Engineer: The target is an exosome protein from Nitrososphaerota, possibly a single domain of it: MPNHLQVTLEIITHATENEKLILQSIHEFFNIQEVEFSKQNLFGHFKNPILLSKVKLVKKNARDFVHKLVENIPKYQIEQLLNDIESHIDGSALFLRIGKQDILRKSITLQEKDVIRIKISTLVYRKNDVAKTYVNLLSPPASN

The starting design is a 64-residue minibinder: DEEDEEDEDFERALNFIQKNLSLFLETKNKKEFIEKLRKYAKEKGLDSITEKEDFEFLYEIFMQ

Modelled complex:
């Protein structure tokens, strides 16, 4: 199993969005409390207000999150992800994006826009082992 | 330890962009934005955020 598994969720919320509803949906789905998120108020292009919310999960919490994530992403998207895993890897970390609107409807769907960013990282000593490590992490465990 | 260092480097990059937002707004595209950020990160030794995805996310925060 991966050593030092960590998961970071990062959410950009614009002024027109309801941040509390998004975090409530994350809590209901992943059992992550709103108080666990650090929040920063920023200004972006055109001086629009932006809220950046971030939480880091380690150990059992990280494993539970990944299990819940893989269990609920549509099978065809998991298959596409596993077939193209290297395009989601930067350095030694795996990056996934799930839809903010989808989670409000209790659905987990890989999306490219209007997303929650998910960074999954673990200790991998060899670069050649990075892709394999994440394929194993996202696949069902072999029967033991 | 490493996690604290990574968060600290990200925060320094975030604050740098916010304090110099007008300079980043002058960039013509994402590539120029990331290049400017990469140069700052290299200059300040922000080694834990040199990955492409972190620079791209910083662009998304401020420019999207």
């Amino acid at each position: 199993m991966p050593n030092h598994l960590q998961v970071t969720l990062e959410i950009i919320t614009h002024a027109t969005e309801n941040e509390k509803l998004i975090l409530q949906s994350i809590h209901e789905f992943f059992n992550i409390q709103e108080v666990e998120f650090s929040k920063q108020n920023l200004f972006g292009h055109f001086k629009n207000p932006i809220l950046l919310s971030k939480v880091k999960l380690v150990k059992k919490n990280a494993r539970d999150f990944v299990h819940k994530l893989v269990e609920n992403i549509p099978k065809y998207q998991i298959e596409q992800l596993l077939n193209d895993i290297e395009s989601h890897i930067d350095g030694s970390a795996l990056f996934l994006r799930i839809g903010k609107q989808d989670i409000l409807r209790k659905s987990i769907t890989l999306q490219e826009k209007d997303v929650i960013r998910i960074k999954i990282s673990t200790l991998v000593y060899r670069k050649n082992d990075v892709a394999k490590t994440y394929v194993n992490l996202l696949s069902p465990p072999a029967s033991n | 330890d490493e996690e604290d260092e990574e968060d600290e480097d990200f925060e320094r990059a975030l604050n740098f962009i916010q304090k110099n937002l007008s300079l980043f707004l002058e960039t013509k595209n994402k590539k120029e934005f990331i290049e400017k950020l990469r140069k700052y990160a290299k200059e300040k030794g922000l080694d834990s955020i040199t990955e492409k995805e972190d620079f791209e996310f910083l662009y998304e925060i401020f420019m999207q």

Where does it sit?

Analyst: Its first and third helices lie across the target's strands. That surface offers hydrophobic Ile12, Leu42, Leu52 and Phe95, positively charged Lys54, Lys56, Arg97, Arg117 and Lys119, and loops carrying His45 and Asp90. All structures and binding changes here are computed predictions, not observations.

Engineer: Is a binder with tryptophan in place of Leu14 and Gln18, and tyrosine in place of Glu53, worth synthesizing for tighter binding?

Analyst: No, it is predicted to bind far worse. The originals contact the target's Leu42, Phe43 backbone, Asp90 and Phe95. Three large rings may not fit, but the variant cannot be placed reliably, so the cause is uncertain.

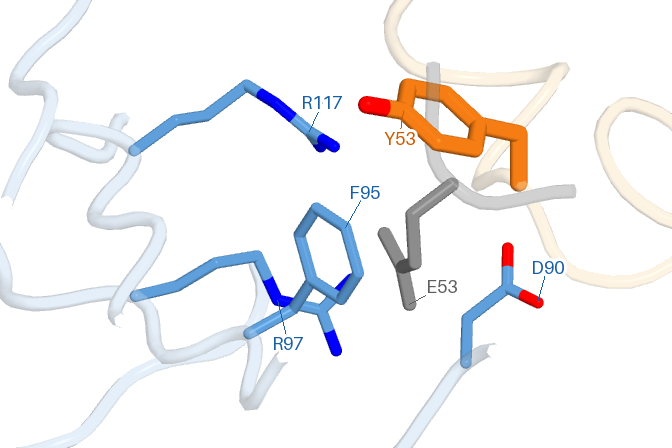
Tyrosine in place of Glu53 near target Asp90, Phe95, Arg97 and Arg117, with the old side chain gray, the new orange and the target's residues blue. Here and below, any dashes link polar atoms that lie close in one sampled model; a bond that most other predictions lack is treated as absent in the text.

Engineer: How do phenylalanine in place of Asp54 and methionine in place of Glu60 alter recognition?

Analyst: Predicted recognition worsens. Asp54 pairs with the target's Arg117 and Lys119, and Glu60 with its Arg97. The new pose is uncertain, but neutral side chains cannot keep those salt bridges.

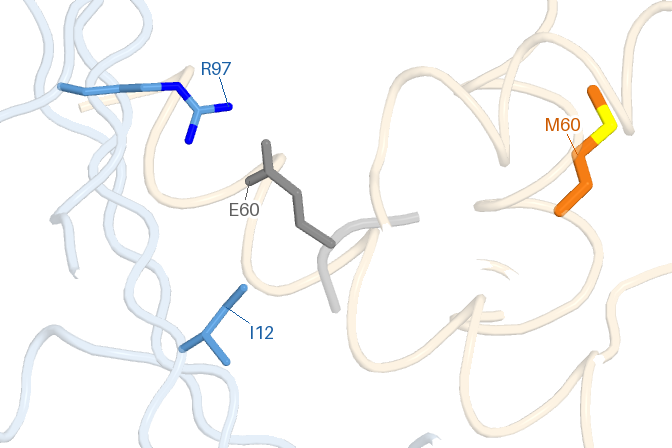
Methionine in place of Glu60, laid onto the earlier pose, near target Ile12 and Arg97.

Engineer: Claim: leucine in place of Glu51, with glutamine in place of Lys52, makes a better binder. Agree?

Analyst: Agree, it is predicted to bind better and becomes the current lead. Loop residue Glu51 only grazes the target's Asp90, while leucine rests against both Asp90 and Phe95, plausibly burying more surface. Position 52 keeps its backbone hydrogen bond to Asp90, and the binder's Glu53 gains a salt bridge to target Arg117.

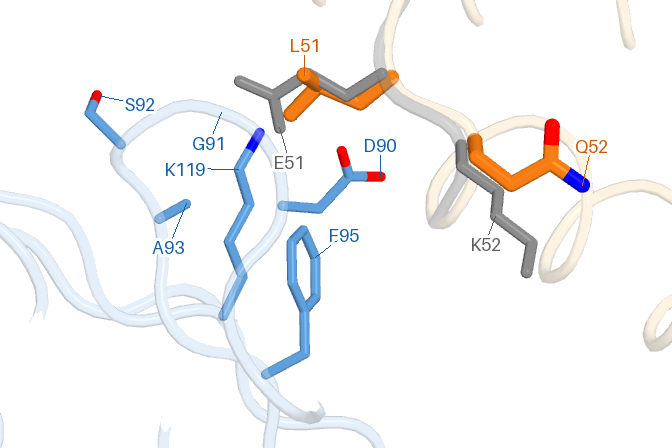
Leucine in place of Glu51 and glutamine in place of Lys52, near target Asp90 and Phe95.

Engineer: Is binding impaired by phenylalanine in place of Glu11, arginine in place of Leu25 and leucine in place of Ile61?

Analyst: Yes, in the model. Phenylalanine touches the target's Gln40 but cannot hydrogen bond to it as glutamate does, which may be the cost. Arginine still meets target His45, and Leu61 keeps target Ile12 while trading Leu52 for Leu42.

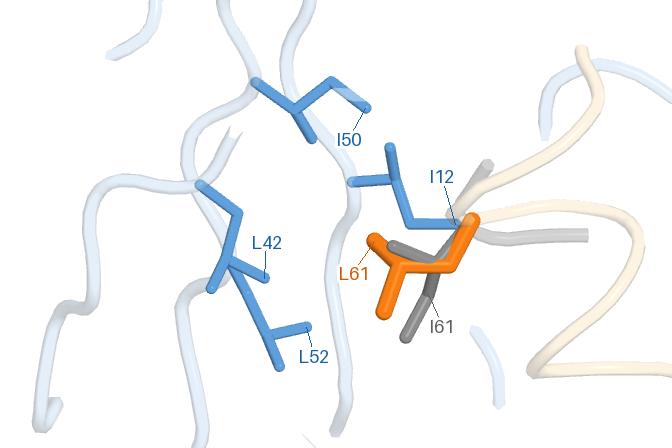
Leucine in place of Ile61 among target Ile12, Leu42, Ile50 and Leu52.

Engineer: Is it favourable to put glutamine in place of Glu6 and Glu11, and isoleucine in place of Leu14?

Analyst: Yes, the prediction is favourable, and this becomes the current lead. In the first helix, Ile14 settles against the target's Leu42, which leucine by now only brushes. Gln11 keeps the hydrogen bond to target Gln40, while position 6 gives up its salt bridge to Lys119. Better hydrophobic fit may outweigh that loss, though no edit is isolated.

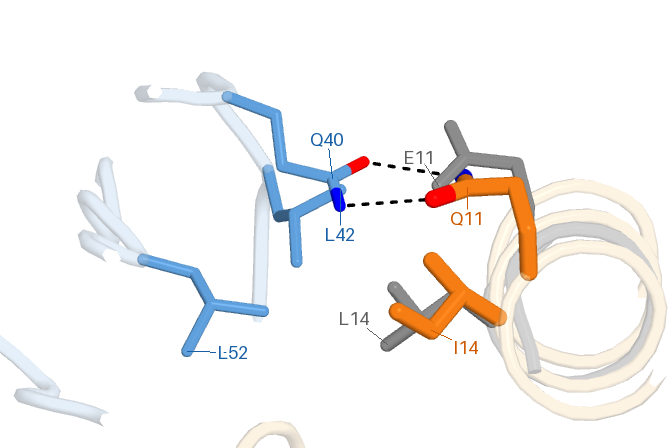
Isoleucine in place of Leu14 and glutamine in place of Glu11, near target Gln40, Leu42 and Leu52.

Engineer: Would methionine in place of Gln6 and glycine in place of Gln11 be worth making?

Analyst: No, expect much weaker binding. Methionine, like glutamine, hardly reaches the target's Lys119. Glycine loses the hydrogen bond to target Gln40, although the binder's Asn15 picks one up, and glycine may also loosen the helix.

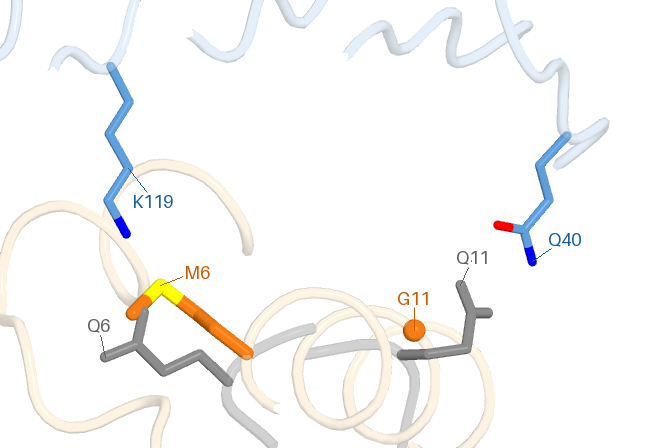
Methionine in place of Gln6 and glycine in place of Gln11, with target Gln40 and Lys119.

Engineer: What happens to recognition with asparagine in place of Gln11, glutamine in place of Glu53 and histidine in place of Phe62?

Analyst: It worsens sharply in the prediction, leaving no dependable pose. In the current lead, Glu53 bridges the target's Arg97 and Arg117, which a neutral amide cannot do. Asparagine may fall short of target Gln40, and histidine is a more polar partner for Leu42.

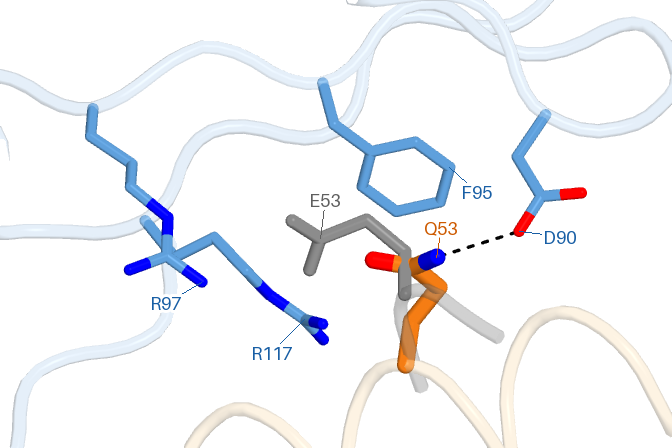
Glutamine in place of Glu53 near target Asp90, Phe95, Arg97 and Arg117.

Engineer: Claim: glutamate in place of Asp7, with leucine in place of Asp54, beats the current lead.

Analyst: Disagree, computed binding is worse. Asp7 pairs with the target's Lys54 and Lys56. The longer glutamate keeps only Lys54 and approaches the like charge of target Glu10. Leucine gives up the Arg117 salt bridge for little contact in return.

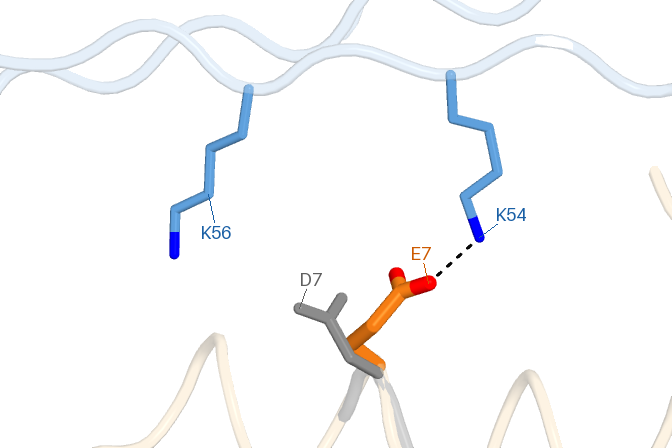
Glutamate in place of Asp7 beside target Lys54 and Lys56.

Engineer: Does binding suffer with methionine in place of Leu21, phenylalanine in place of Glu53, arginine in place of Glu60 and alanine in place of Ile61?

Analyst: Yes, severely in the model, and the binder shifts. Both acids lose their bridges to the target's arginines, and Arg60 lands near its like-charged Lys113. Alanine loses target Leu52. Methionine adds contact with target His45, apparently too little to compensate.

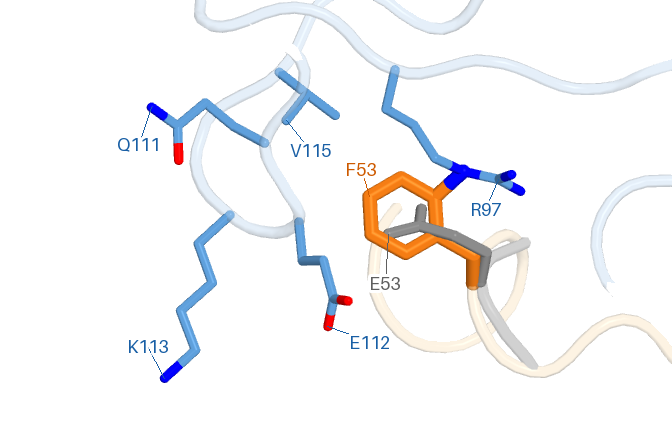
Phenylalanine in place of Glu53 near target Arg97 and Lys113, with the old binder laid onto the new pose.

Engineer: Are leucine in place of Asp7 and arginine in place of Glu53 favourable?

Analyst: No, they are predicted to be highly unfavourable. Leucine loses both of the target's lysines. The binder moves, and Arg53 finds target Glu112 and the Ser87 backbone but lies near Arg97, which probably repels it.

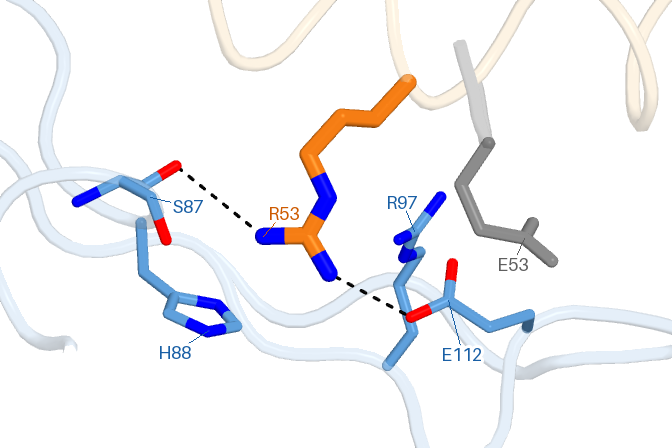
Arginine in place of Glu53 near target Ser87, Arg97 and Glu112, with the old binder laid onto the new pose.

Engineer: For tighter binding, is proline in place of Leu51, with aspartate in place of Glu53, worth synthesizing?

Analyst: Probably not; predicted binding is about unchanged, so the current lead stays. Proline keeps the contacts with the target's Asp90 and Phe95. Aspartate lets go of Asp90 but still bridges both arginines, suggesting that charge matters more than length here.

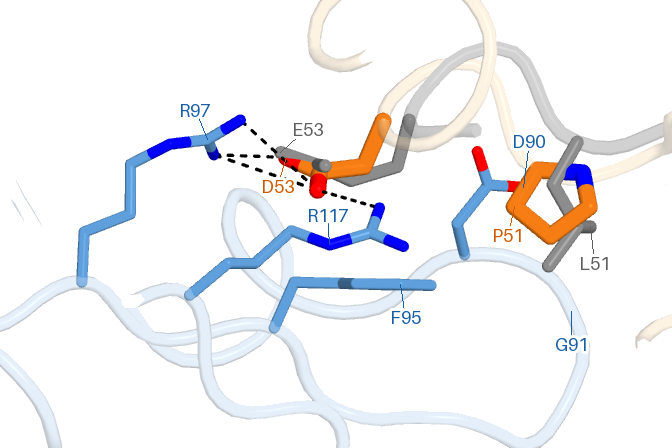
Aspartate in place of Glu53 and proline in place of Leu51, near target Asp90, Phe95, Arg97 and Arg117.

Engineer: How is recognition altered by glutamate in place of Asp7, aspartate in place of Glu53, leucine in place of Phe57 and methionine in place of Phe62?

Analyst: Modelled recognition is far worse. Glu7 holds neither target lysine. Phe57 spans the target's Glu10, Ile12, Leu52 and Arg117, whereas the smaller leucine reaches only Ile12 and Arg117. Met62 trades target Leu42 for backbone bonds to His45. Asp53 keeps its bridges but now sits near negatively charged target Glu10.

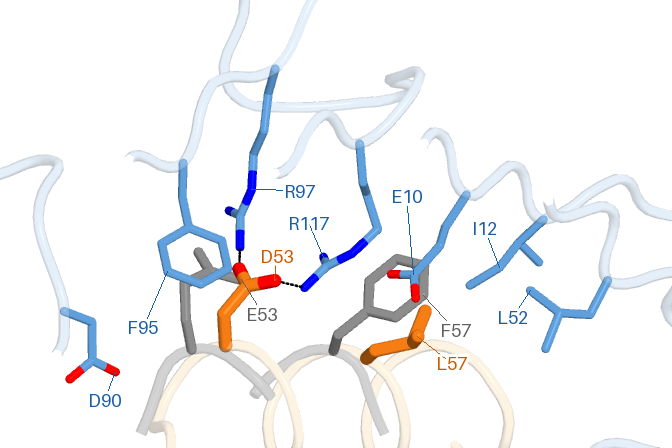
Aspartate in place of Glu53 and leucine in place of Phe57, near target Glu10, Ile12, Leu52, Arg97 and Arg117.

Engineer: Claim: tyrosine in place of Ile14, asparagine in place of Gln52 and methionine in place of Phe62 improve binding.

Analyst: Disagree, the model has it binding worse. Tyrosine keeps the target's Leu42 and hydrogen bonds to its Phe43 backbone, Asn52 still holds Asp90, and Met62 again swaps Leu42 for His45. Elsewhere Asp7 loses target Lys56, but the contacts give no clear explanation.

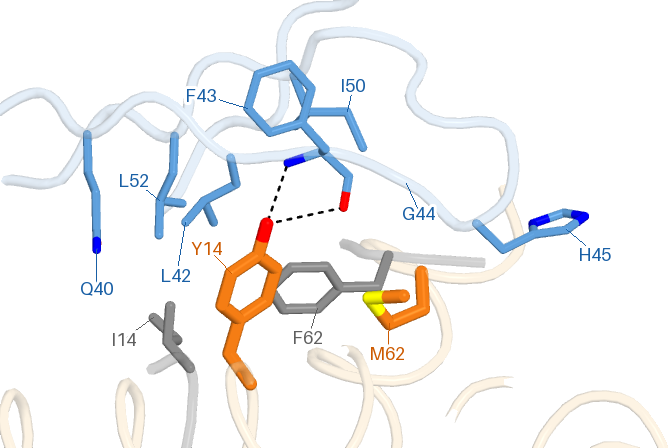
Methionine in place of Phe62 and tyrosine in place of Ile14, near target Leu42, Phe43 and His45.

Engineer: Is binding impaired by glutamate in place of Gln6 and Leu51, tyrosine in place of Phe10 and alanine in place of Leu25?

Analyst: No, predicted binding is roughly preserved, and the current lead stands. Both glutamates pair with the target's Lys119, and tyrosine hydrogen bonds to its Glu10. Those gains may be offset as alanine withdraws from target His45, Asp7 loses Lys54 and Phe57 loses Leu52.

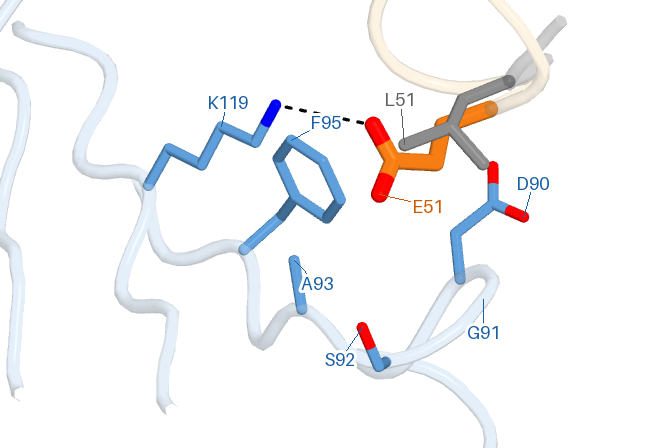
Glutamate in place of Leu51 near target Asp90, Phe95 and Lys119.

Engineer: Is it favourable to have aspartate in place of Gln6 and Gln18, phenylalanine in place of Leu25 and tyrosine in place of Leu51?

Analyst: No, the prediction is unfavourable. Tyrosine spreads over the target's Asp90 loop, and phenylalanine covers its Gly44 and His45. But Asp6 finds no lasting partner, and Asp18 loses the hydrogen bond to the target's Phe43 backbone, perhaps being too short. More contact need not mean a better design.

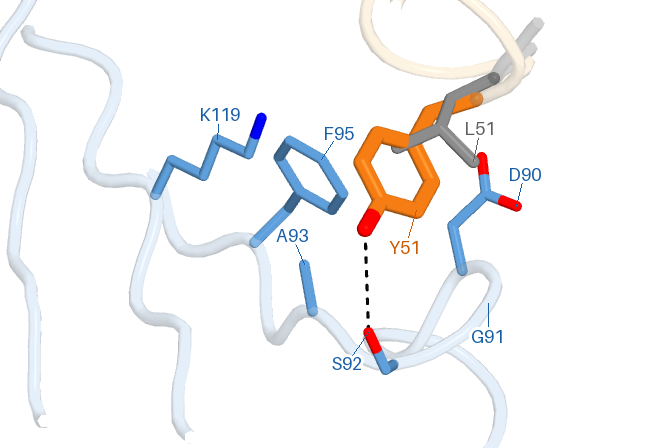
Tyrosine in place of Leu51 near target Asp90, Ser92, Phe95 and Lys119.

Engineer: Should I synthesize a design with isoleucine in place of Leu21, glycine in place of Gln52, asparagine in place of Asp54 and lysine in place of Phe57?

Analyst: No, it is expected to bind far worse. Ile21 only skims the target's His45, glycine loses the backbone bond to Asp90, and asparagine loses Arg117. Lysine pairs with target Glu10 but leaves Leu52 and brings charge beside Ile12, probably a poor exchange for the ring.

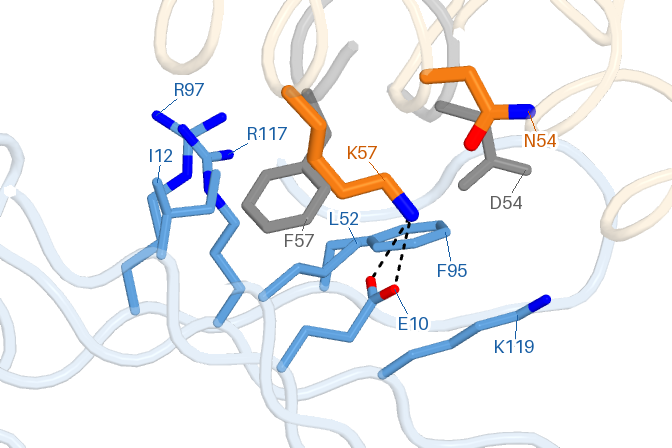
Lysine in place of Phe57 and asparagine in place of Asp54, near target Glu10, Ile12, Leu52 and Arg117.

Engineer: How does recognition change with methionine in place of Phe10 and Ile14, arginine in place of Gln18 and tyrosine in place of Gln64?

Analyst: It is predicted to worsen greatly. Met14 moves from the target's Leu42 to Leu52, while Met10 and Arg18 hold nothing consistently, so the Phe43 hydrogen bond goes. Tyrosine reaches target His14 and Asn48, seemingly without making up the loss.

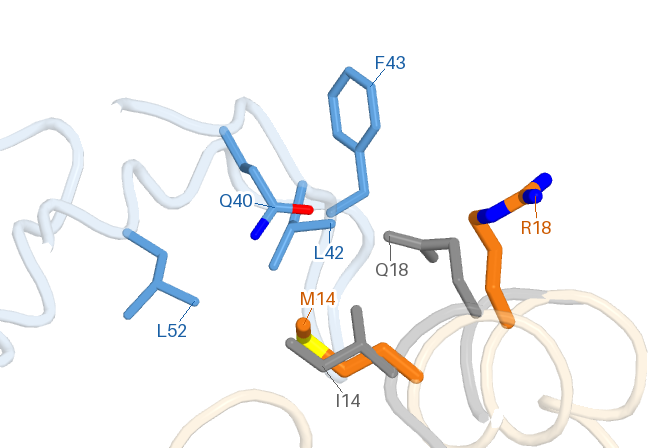
Methionine in place of Ile14 and arginine in place of Gln18, near target Leu42, Phe43 and Leu52.

Engineer: Claim: isoleucine in place of Glu8 and Leu21, glutamate in place of Leu23 and alanine in place of Leu25 make a better binder.

Analyst: Agree, predicted binding improves, and this becomes the current lead. Ile21 adds the target's His45 to the Gly44 contact leucine makes, and Ala25 still touches His45, perhaps fitting that loop more snugly. Positions 8 and 23 make no stable target contact before or after, so any effect is probably indirect. No single edit can take the credit.

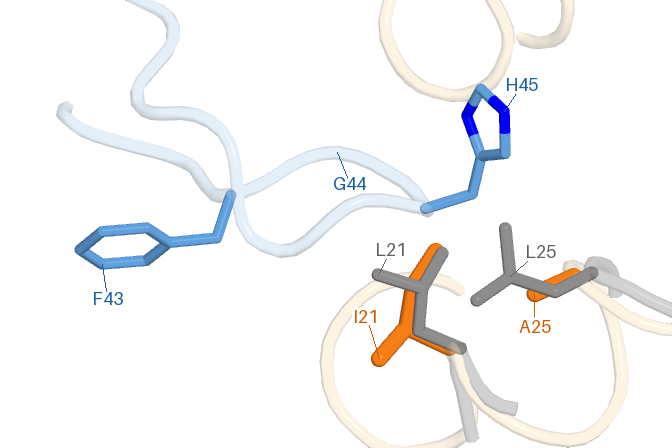
Isoleucine in place of Leu21 and alanine in place of Leu25, near target Phe43, Gly44 and His45.

Engineer: Which design is best overall?

Analyst: That one, predicted to bind far better than the start. It carries Gln6, Ile8, Gln11, Ile14, Ile21, Glu23, Ala25, Leu51 and Gln52: DEEDEQDIDFQRAINFIQKNISEFAETKNKKEFIEKLRKYAKEKGLDSITLQEDFEFLYEIFMQ

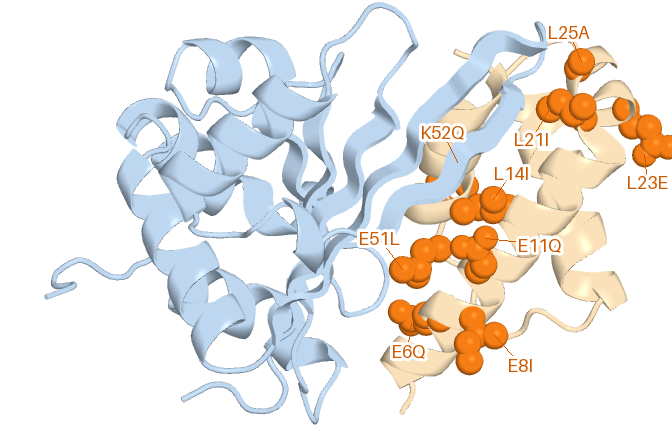
The final complex, with the target pale blue, the binder pale orange and side chains that differ from the start as orange spheres.

Engineer: What does this target want from a binder?

Analyst: Edits come in groups, so these are inferences, but the predictions favor acids facing its positive charges: aspartate at binder position 7 for Lys54 and Lys56, and acids at 53, 54 and 60 for Arg97 and Arg117. They favor the binder's Ile14, Phe57, Ile61 and Phe62 over the target's Ile12, Leu42 and Leu52, with glutamines at 11 and 18 hydrogen bonding to target Gln40 and the Phe43 backbone. The binder's Ile21 and Ala25 suit the His45 loop, while position 51 accepts leucine, proline or glutamate beside target Phe95. They argue against neutralizing or reversing those acids, replacing Phe57 or Gln18, and putting large rings at 11 or 14.